Antibody Fv variants against isomaltosyltransferase

The target is isomaltosyltransferase (ctsY) from Sporosarcina globispora: VEYEAEFGVQSGVSTNTNHAGYTGTGFVDGFETLGDNVAFDVSVKAAGTYTMKVRYSSGAGNGSRAIYVNNTKVTDLALPQTTSWDTWGTATFSVSLSTGLNTVKVSYDGTSSLGINFDNIAIV

The starting Fv, with its heavy chain (HC) and light chain (LC) each numbered sequentially, is: VH: QVQLQESGPGLVKPSETLSLTCTVSGFSITSYWVHWVRQAPGKGLEWLGVIWTTGHTDYNTPFTSRLTISVDTSKNQFSLKLSSVTAADTAVYYCARQWYGRSYGPFDYWGQGTLVTVSS VL: EIVLTQSPDFQSVTPKEKVTITCRASQSIGSRLHWYQQKPDQSPKLLIKRASQSISGIPSRFSGSGSGTDFTLTINSLEAEDAATYYCHQSWKRPLTFGQGTKLEIK

Here is the predicted structure of the unmutated complex.
């Protein structure tokens, strides 16, 4: 299941289309102020450890974003440089999810770096 | 304080390679991106390209075969080489910095510029 | 390539007048439009970023507006030191491009 960034709950960020190759109707950028984020309601049938992936572009270098689940930070996700701003990569992480609804955020916090373009997040 | 300063030979012969250096201080080269922009005498501004952290570059299309932008992080220096120059390459050359928050952005600080004249 | 067209190319202005310079983009660029001032024999100086955002150290008489394709730089109550050439600049996509410039002279 894929969750498009532009349809997540956006705080301090914006949907844009100025680079090609995104899925859906756009991607999200504008992670500039601490706390800027996109949040998703992710539902699972059973509690457990899940692998999730982020599709992103990081044309300027090796970036990072904080991942929160149910308001608890679970990792600083590395987002290795993509070959250009017009190419997209994927980064994966493991996360414990509760049965039913979980709020997953991709956030710019004090340990995050660089501008990145965020396309979608998915359970692998 | 933020400073960018271009340097290099002011005169280059046709068909040779124009070679410039931009020395920067007052900011981290991991948090800002340096672009090169030129301005022919009496003309407007023309973007040449940018170099990213790992050495990847984006060049303006007419220059892709002739332009090389590089960085020496130990010296806080960016370099521009433009091969096979002609009189049309006579210009003031600027380096300018961009904050890293988006893929492309405004140039908040510029160097003073250096005039390069292509003449025999 | 995104073409930025400024208007007017040249304007002779009187101090204390309100001056308006326009920039039109050949396609929508959101608010990714910036304004620079360049005085003779000087490098450009950033005046306004992202269409309307102010820059620390720039006099408040400079303001910007617009989005999409049509953008305006306004100088409220022009001062003699504002004689310069003004450029718009888009950072929406590569290649980054500038308008052709608007030269303001004092009458």
């Amino acid at each position: 299941v894929e969750y498009e960034a532009e349809f997540g709950v956006q705080s301090g960020v914006s949907t844009n289309t100025n680079h090609a190759g995104y899925t859906g109707t756009g991607f999200v950028d504008g992670f500039e102020t601490l706390g800027d984020n996109v949040a998703f309601d992710v539902s699972v049938k059973a509690a457990g450890t899940y692998t999730m992936k982020v599709r992103y572009s990081s044309g300027a270098g090796n970036g990072s974003r904080a991942i929160y689940v149910n308001n608890t930070k679970v990792t600083d996700l590395a987002l290795p440089q993509t070959t250009s701003w017009d190419t997209w990569g994927t980064a994966t992480f493991s996360v414990s999810l509760s049965t039913g609804l979980n709020t997953v955020k991709v956030s710019y916090d004090g340990t995050s770096s660089l501008g990145i373009n965020f396309d979608n997040i998915a359970i692998v | 304080q933020v400073q960018l300063q271009e340097s290099g030979p002011g005169l280059v012969k046709p068909s040779e390679t124009l070679s410039l250096t931009c020395t920067v201080s007052g900011f981290s080269i991991t948090s800002y991106w340096v672009h090169w922009v030129r301005q022919a005498p009496g003309k407007g501004l023309e973007w040449l390209g940018v170099i990213w952290t790992t050495g990847h570059t984006d060049y303006n299309t007419p220059f892709t075969s002739r332009l090389t932008i590089s960085v020496d992080t130990s010296k806080n220096q960016f370099s521009l080489k433009l091969s096979s120059v002609t009189a049309a390459d006579t210009a003031v050359y600027y380096c300018a910095r961009q904050w890293y928050g988006r893929s492309y952005g405004p140039f908040d600080y510029w160097g003073q510029g250096t005039l390069v004249t292509v003449s025999s | 390539e995104i073409v930025l067209t400024q208007s007017p190319d040249f304007q002779s202005v009187t101090p204390k007048e309100k001056v308006t310079i326009t920039c039109r983009a050949s396609q929508s660029i959101g608010s990714r439009l910036h304004w620079y001032q360049q005085k003779p024999d000087q490098s450009p100086k950033l005046l306004i970023k992202r269409a309307s955002q102010s820059i620390s150290g720039i006099p408040s008489r400079f303001s910007g507006s617009g989005s999409g394709t049509d953008f305006t730089l306004t100088i409220n109550s022009l001062e003699a030191e504002d004689a310069a050439t003004y450029y718009c600049h888009q950072s929406w996509k590569r290649p980054l491009t500038f308008g052709q410039g608007t030269k303001l002279e004092i009458k």

All structures and binding outcomes here are computational estimates, and none has been measured.

1. We begin by changing LC lysine 93 to alanine, in CDR-L3. Predicted affinity is about the same. The lysine only grazes target Asn18, and the alanine keeps no steady contact. Other contacts shift: LC Arg32 gains a hydrogen bond to target Asn18, while HC Tyr100 loses one to target Tyr108. The lysine appears to contribute little, and the starting design remains our baseline.

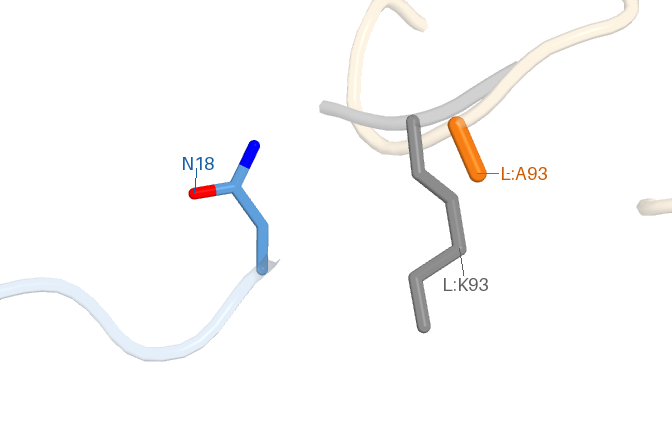
LC lysine 93 to alanine beside target Asn18, with the old side chain in gray, the new one in orange and the target in blue. Throughout, dashed lines are the polar contacts of just the one model drawn; the text follows the consensus of the predictions, so the two can differ.

2. Swapping HC serine 103 to methionine, in CDR-H3, is predicted to impair binding severely. The serine hydrogen-bonds to target His19 and nestles against both that ring and target Trp85. With methionine, the model cannot place the antibody reliably, so we have no new contacts to read. A long side chain without a hydroxyl probably fits poorly against these rings. We keep the serine.

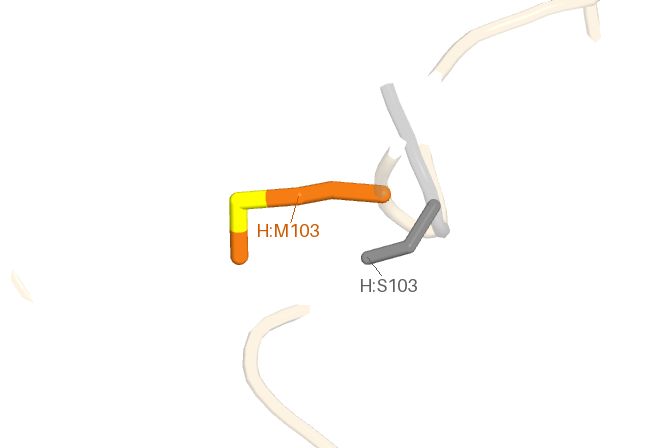
HC serine 103 to methionine, with the old binder superimposed on the new pose.

3. In CDR-H2, we take HC histidine 56 to glutamine, and predicted affinity rises. The histidine rests against target Thr83, whereas the glutamine hydrogen-bonds to target Gln81 and to the backbone of Thr83. A flexible amide, able to both donate and accept hydrogen bonds, seems to suit this polar patch better than a ring does, even though HC Thr53 gives up a bond to the backbone of target Ala60. This variant becomes the baseline.

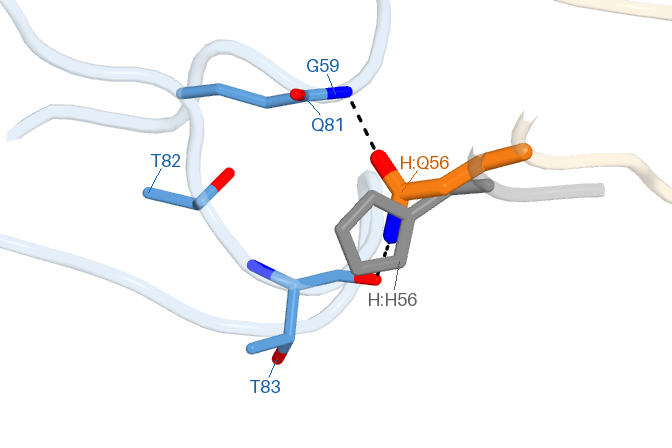
HC histidine 56 to glutamine, with target Gly59, Gln81, Thr82 and Thr83.

4. Nearby, changing HC threonine 54 to alanine leaves predicted affinity essentially level. The threonine lies against target Gln81 and hydrogen-bonds to it, while the alanine only brushes that residue and target Ala60. HC Gln56 also loses its bond to the backbone of target Thr83. Either these contacts are worth little, or a smaller side chain makes up for their loss. The baseline stands.

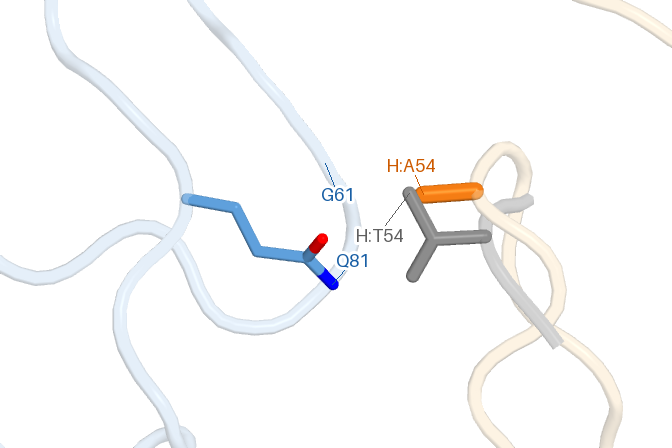
HC threonine 54 to alanine, with target Gly61 and Gln81.

5. At the same position, HC threonine 54 to tryptophan gives a far poorer predicted binder. The swap replaces the hydroxyl that bonds to target Gln81 with a large indole, and no dependable arrangement of the complex emerges. Since alanine also lacks the hydroxyl and is tolerated, bulk is the likelier cause. We set this swap aside.

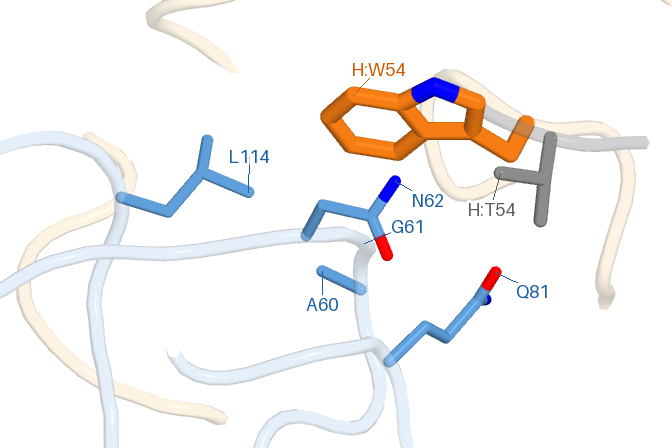
HC threonine 54 to tryptophan, with target Ala60, Gly61, Asn62, Gln81 and Leu114.

6. This step changes HC tryptophan 33 to isoleucine, in CDR-H1. By the model, the variant is about as likely to bind as the baseline. The tryptophan leans on target Ala60 and Leu114, while the isoleucine hardly reaches Ala60. Its neighbours may compensate: HC Thr53 regains its bond to the backbone of target Ala60, HC Tyr100 settles against the same alanine, and HC Thr54 meets target Gly61. Other contacts disappear, including the bond from HC Tyr100 to target Tyr108. With no net gain, the tryptophan stays.

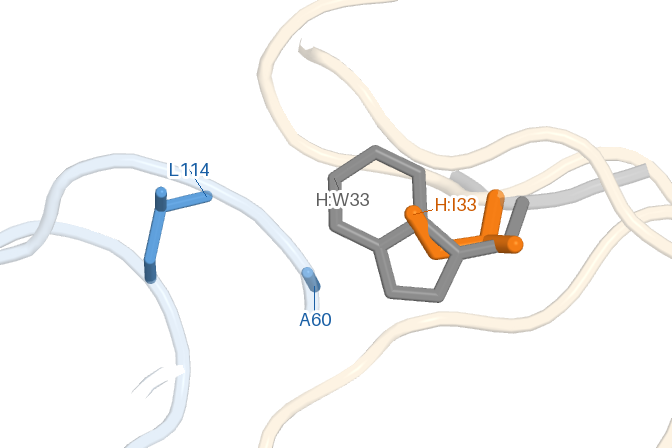
HC tryptophan 33 to isoleucine, with target Ala60 and Leu114.

7. Back in CDR-H2, HC threonine 54 to serine is predicted to improve binding. Serine keeps the hydrogen bond to target Gln81, and its backbone now bonds to the backbone of target Ala60. Meanwhile, HC Trp33 trades its contact with target Leu114 for one with target Trp85. Dropping the threonine's methyl group may let the loop sit more snugly. That reading fits the whole series: tryptophan is too large, alanine is small but lacks the hydroxyl, and serine is small and retains it. Ser54 joins Gln56 in the baseline HC.

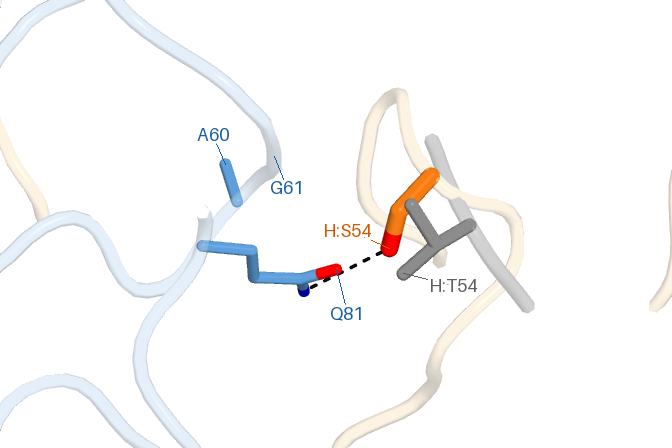
HC threonine 54 to serine, with target Ala60, Gly61 and Gln81.

8. When we change HC glycine 101 to phenylalanine, in CDR-H3, predicted affinity falls. The glycine skims target Gly30, Phe31, Glu32 and Gly115, and the new ring presses on Glu32. Next door, HC Arg102 shifts its packing from target Gly30 to target Asp29, while LC Arg94 gains a salt bridge to target Asp86. These contacts alone do not explain the decline. The loop may need a backbone shape that glycine adopts more easily, and we retain the glycine.

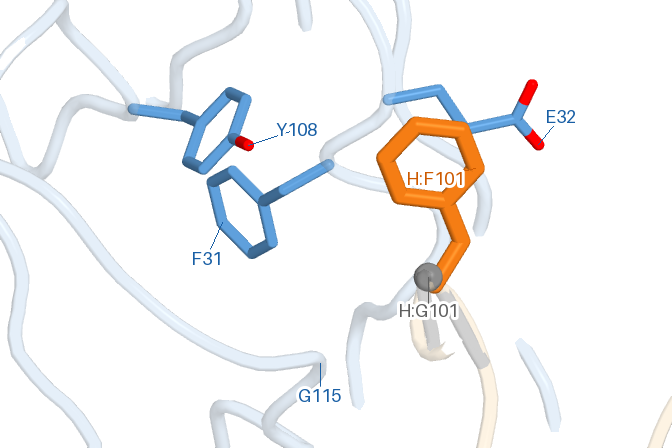
HC glycine 101 to phenylalanine, with target Phe31, Glu32, Tyr108 and Gly115.

9. With HC tyrosine 104 to alanine, the Fv is much less likely to bind, by the model. The tyrosine lies against target His19, and the alanine variant yields no trustworthy pose. That contact also vanishes in steps 4 and 6 at no overall cost, so its loss is unlikely to be the whole story. The aromatic ring may also brace CDR-H3 in a useful shape. The baseline is unchanged.

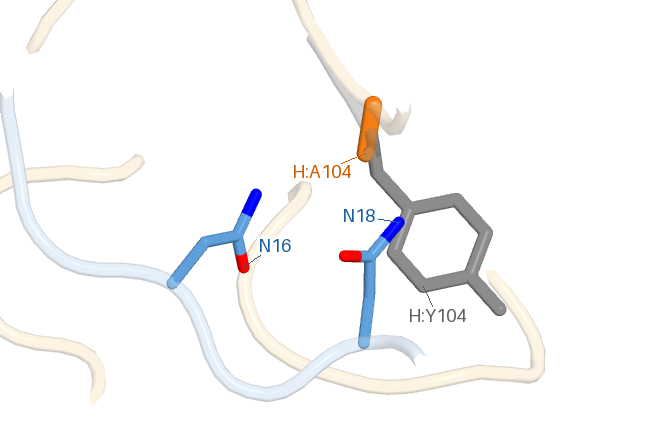
HC tyrosine 104 to alanine, with target Asn16 and Asn18 and the old binder overlaid on the new pose.

10. Now we swap HC arginine 102 to histidine, also in CDR-H3. Predicted affinity is lower. The arginine forms salt bridges with target Asp29 and Glu32. Histidine, shorter and mostly uncharged at neutral pH, makes hydrogen bonds to them instead. HC Gly101 gains a backbone bond to target Gly30, but HC Ser54 and Gln56 both lose their bonds to target Gln81. The acidic pair seems to prefer a full positive charge, although those distant losses may contribute too. The arginine stays.

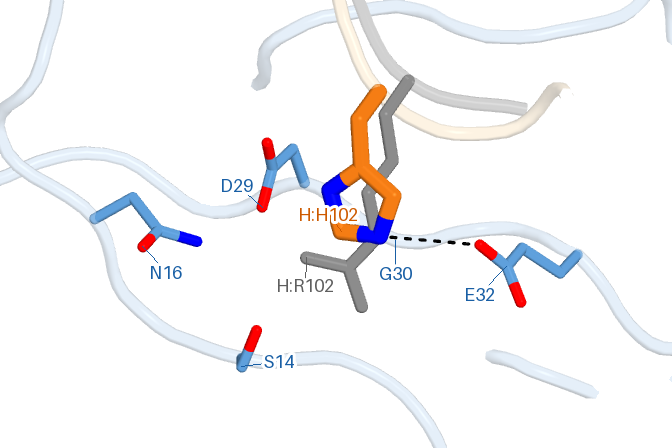
HC arginine 102 to histidine, with target Ser14, Asn16, Asp29, Gly30 and Glu32.

11. Taking HC arginine 102 to lysine makes a poorer predicted binder than the baseline. Lysine keeps the salt bridge to target Glu32 but merely touches target Asp29, and LC Arg50 loses its own bridge to Glu32. So charge alone appears insufficient. Arginine's broad guanidinium group can span both carboxylates, which lysine's compact amine does not do here. Again we keep the arginine.

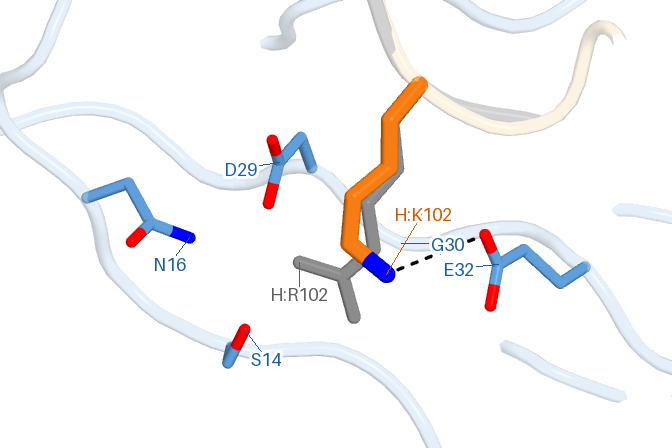
HC arginine 102 to lysine, with target Ser14, Asn16, Asp29, Gly30 and Glu32.

12. In CDR-L1, we reverse a charge with LC arginine 32 to glutamate, and predicted affinity is slightly higher. A salt bridge to target Asp29 gives way to a hydrogen bond to target Asn16, an exchange that does not obviously account for a gain. One possibility is that HC Arg102 already satisfies that aspartate, so removing a second arginine eases the crowding of positive charge. The margin is small, but we carry LC Glu32 into the baseline.

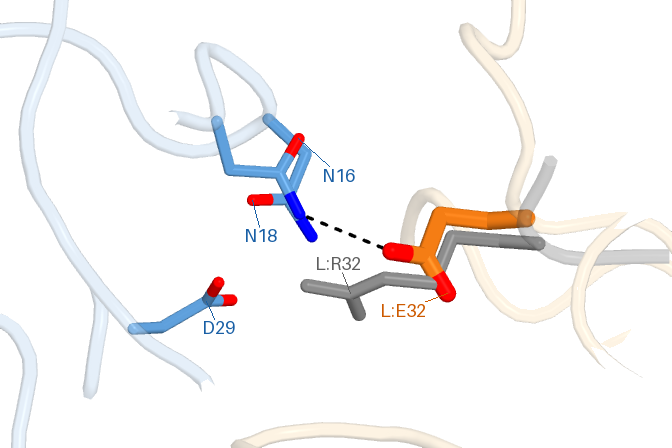
LC arginine 32 to glutamate, with target Asn16, Asn18 and Asp29.

13. Changing HC serine 103 to threonine is predicted to impair binding. Threonine preserves the hydrogen bond to target His19 and the packing with His19 and Trp85. Elsewhere, HC Trp52 loses touch with target Trp85, while HC Trp99 gains a bond to the backbone of target Glu32. The added methyl group may disturb the fit around the target's tryptophan. Together with the methionine result, this suggests very little spare room, and the serine remains.

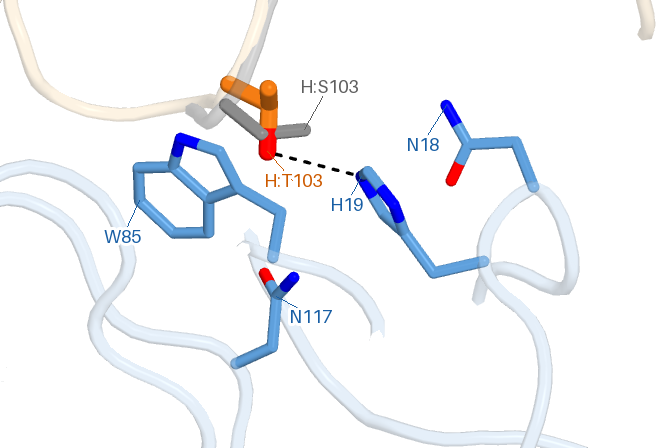
HC serine 103 to threonine, with target Asn18, His19, Trp85 and Asn117.

14. For HC tyrosine 100 to methionine, in CDR-H3, predicted affinity holds roughly steady. Methionine loses the hydrogen bond to target Tyr108 but still lies against target Leu114 and keeps the backbone bond to target Gly115. Among other shifts, HC Trp33 takes over from HC Thr53 in touching that leucine. Hydrophobic contact and backbone pairing seem to matter more here than the tyrosine's hydroxyl. The baseline keeps its tyrosine.

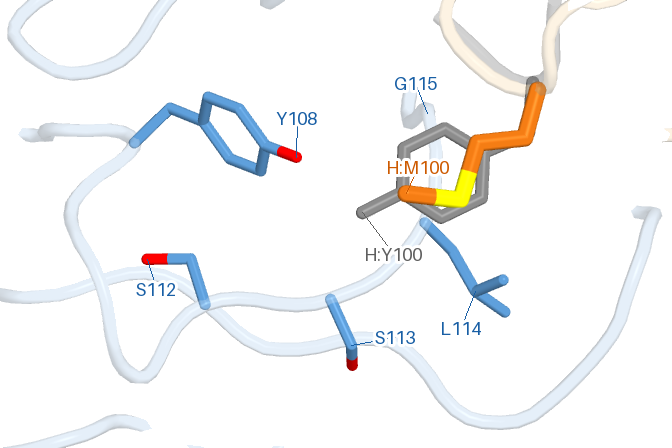
HC tyrosine 100 to methionine, with target Tyr108, Ser112, Ser113, Leu114 and Gly115.

The best design of the series combines HC histidine 56 to glutamine, HC threonine 54 to serine and LC arginine 32 to glutamate. It is a far better predicted binder than the start, and its interface is modelled with confidence.

Its sequence is: VH: QVQLQESGPGLVKPSETLSLTCTVSGFSITSYWVHWVRQAPGKGLEWLGVIWTSGQTDYNTPFTSRLTISVDTSKNQFSLKLSSVTAADTAVYYCARQWYGRSYGPFDYWGQGTLVTVSS VL: EIVLTQSPDFQSVTPKEKVTITCRASQSIGSELHWYQQKPDQSPKLLIKRASQSISGIPSRFSGSGSGTDFTLTINSLEAEDAATYYCHQSWKRPLTFGQGTKLEIK

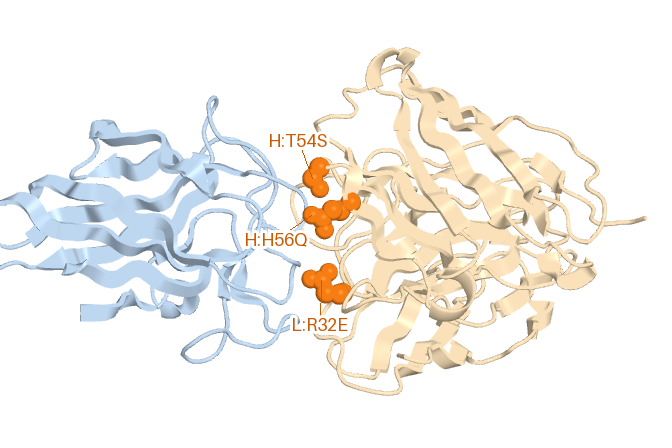
The whole final complex, with the target in pale blue, the binder in pale orange and the side chains that differ from the start as orange spheres.

So what does this target want from a binder? Its site consists mostly of loops, and the predictions favor a closely fitted CDR-H3 against them. That means arginine at HC 102 to bridge target Asp29 and Glu32, and serine at HC 103 against target His19 and Trp85. Glycine at HC 101 and tyrosine at HC 104 are favored too, possibly for the shape they give the loop. HC 100 accepts either tyrosine or methionine against target Leu114.

In CDR-H2, the predictions favor a small hydroxyl side chain at HC 54 and an amide at HC 56, both bonding to target Gln81, while the loop's backbone pairs with target Ala60. HC Trp33 and Trp52 cover target Ala60 and Trp85, although isoleucine is tolerated at HC 33. On the LC, glutamate at 32 has a slight edge, the lysine at 93 appears dispensable, and Trp92, which no step varies, rests on target Thr17 and Asn18.

The predictions argue against adding bulk at HC 54, 101 or 103, trimming HC Tyr104 to alanine, or replacing HC Arg102 with histidine or even lysine. At both HC 54 and HC 103 they favor serine over threonine, so on this surface a single methyl group is worth our attention.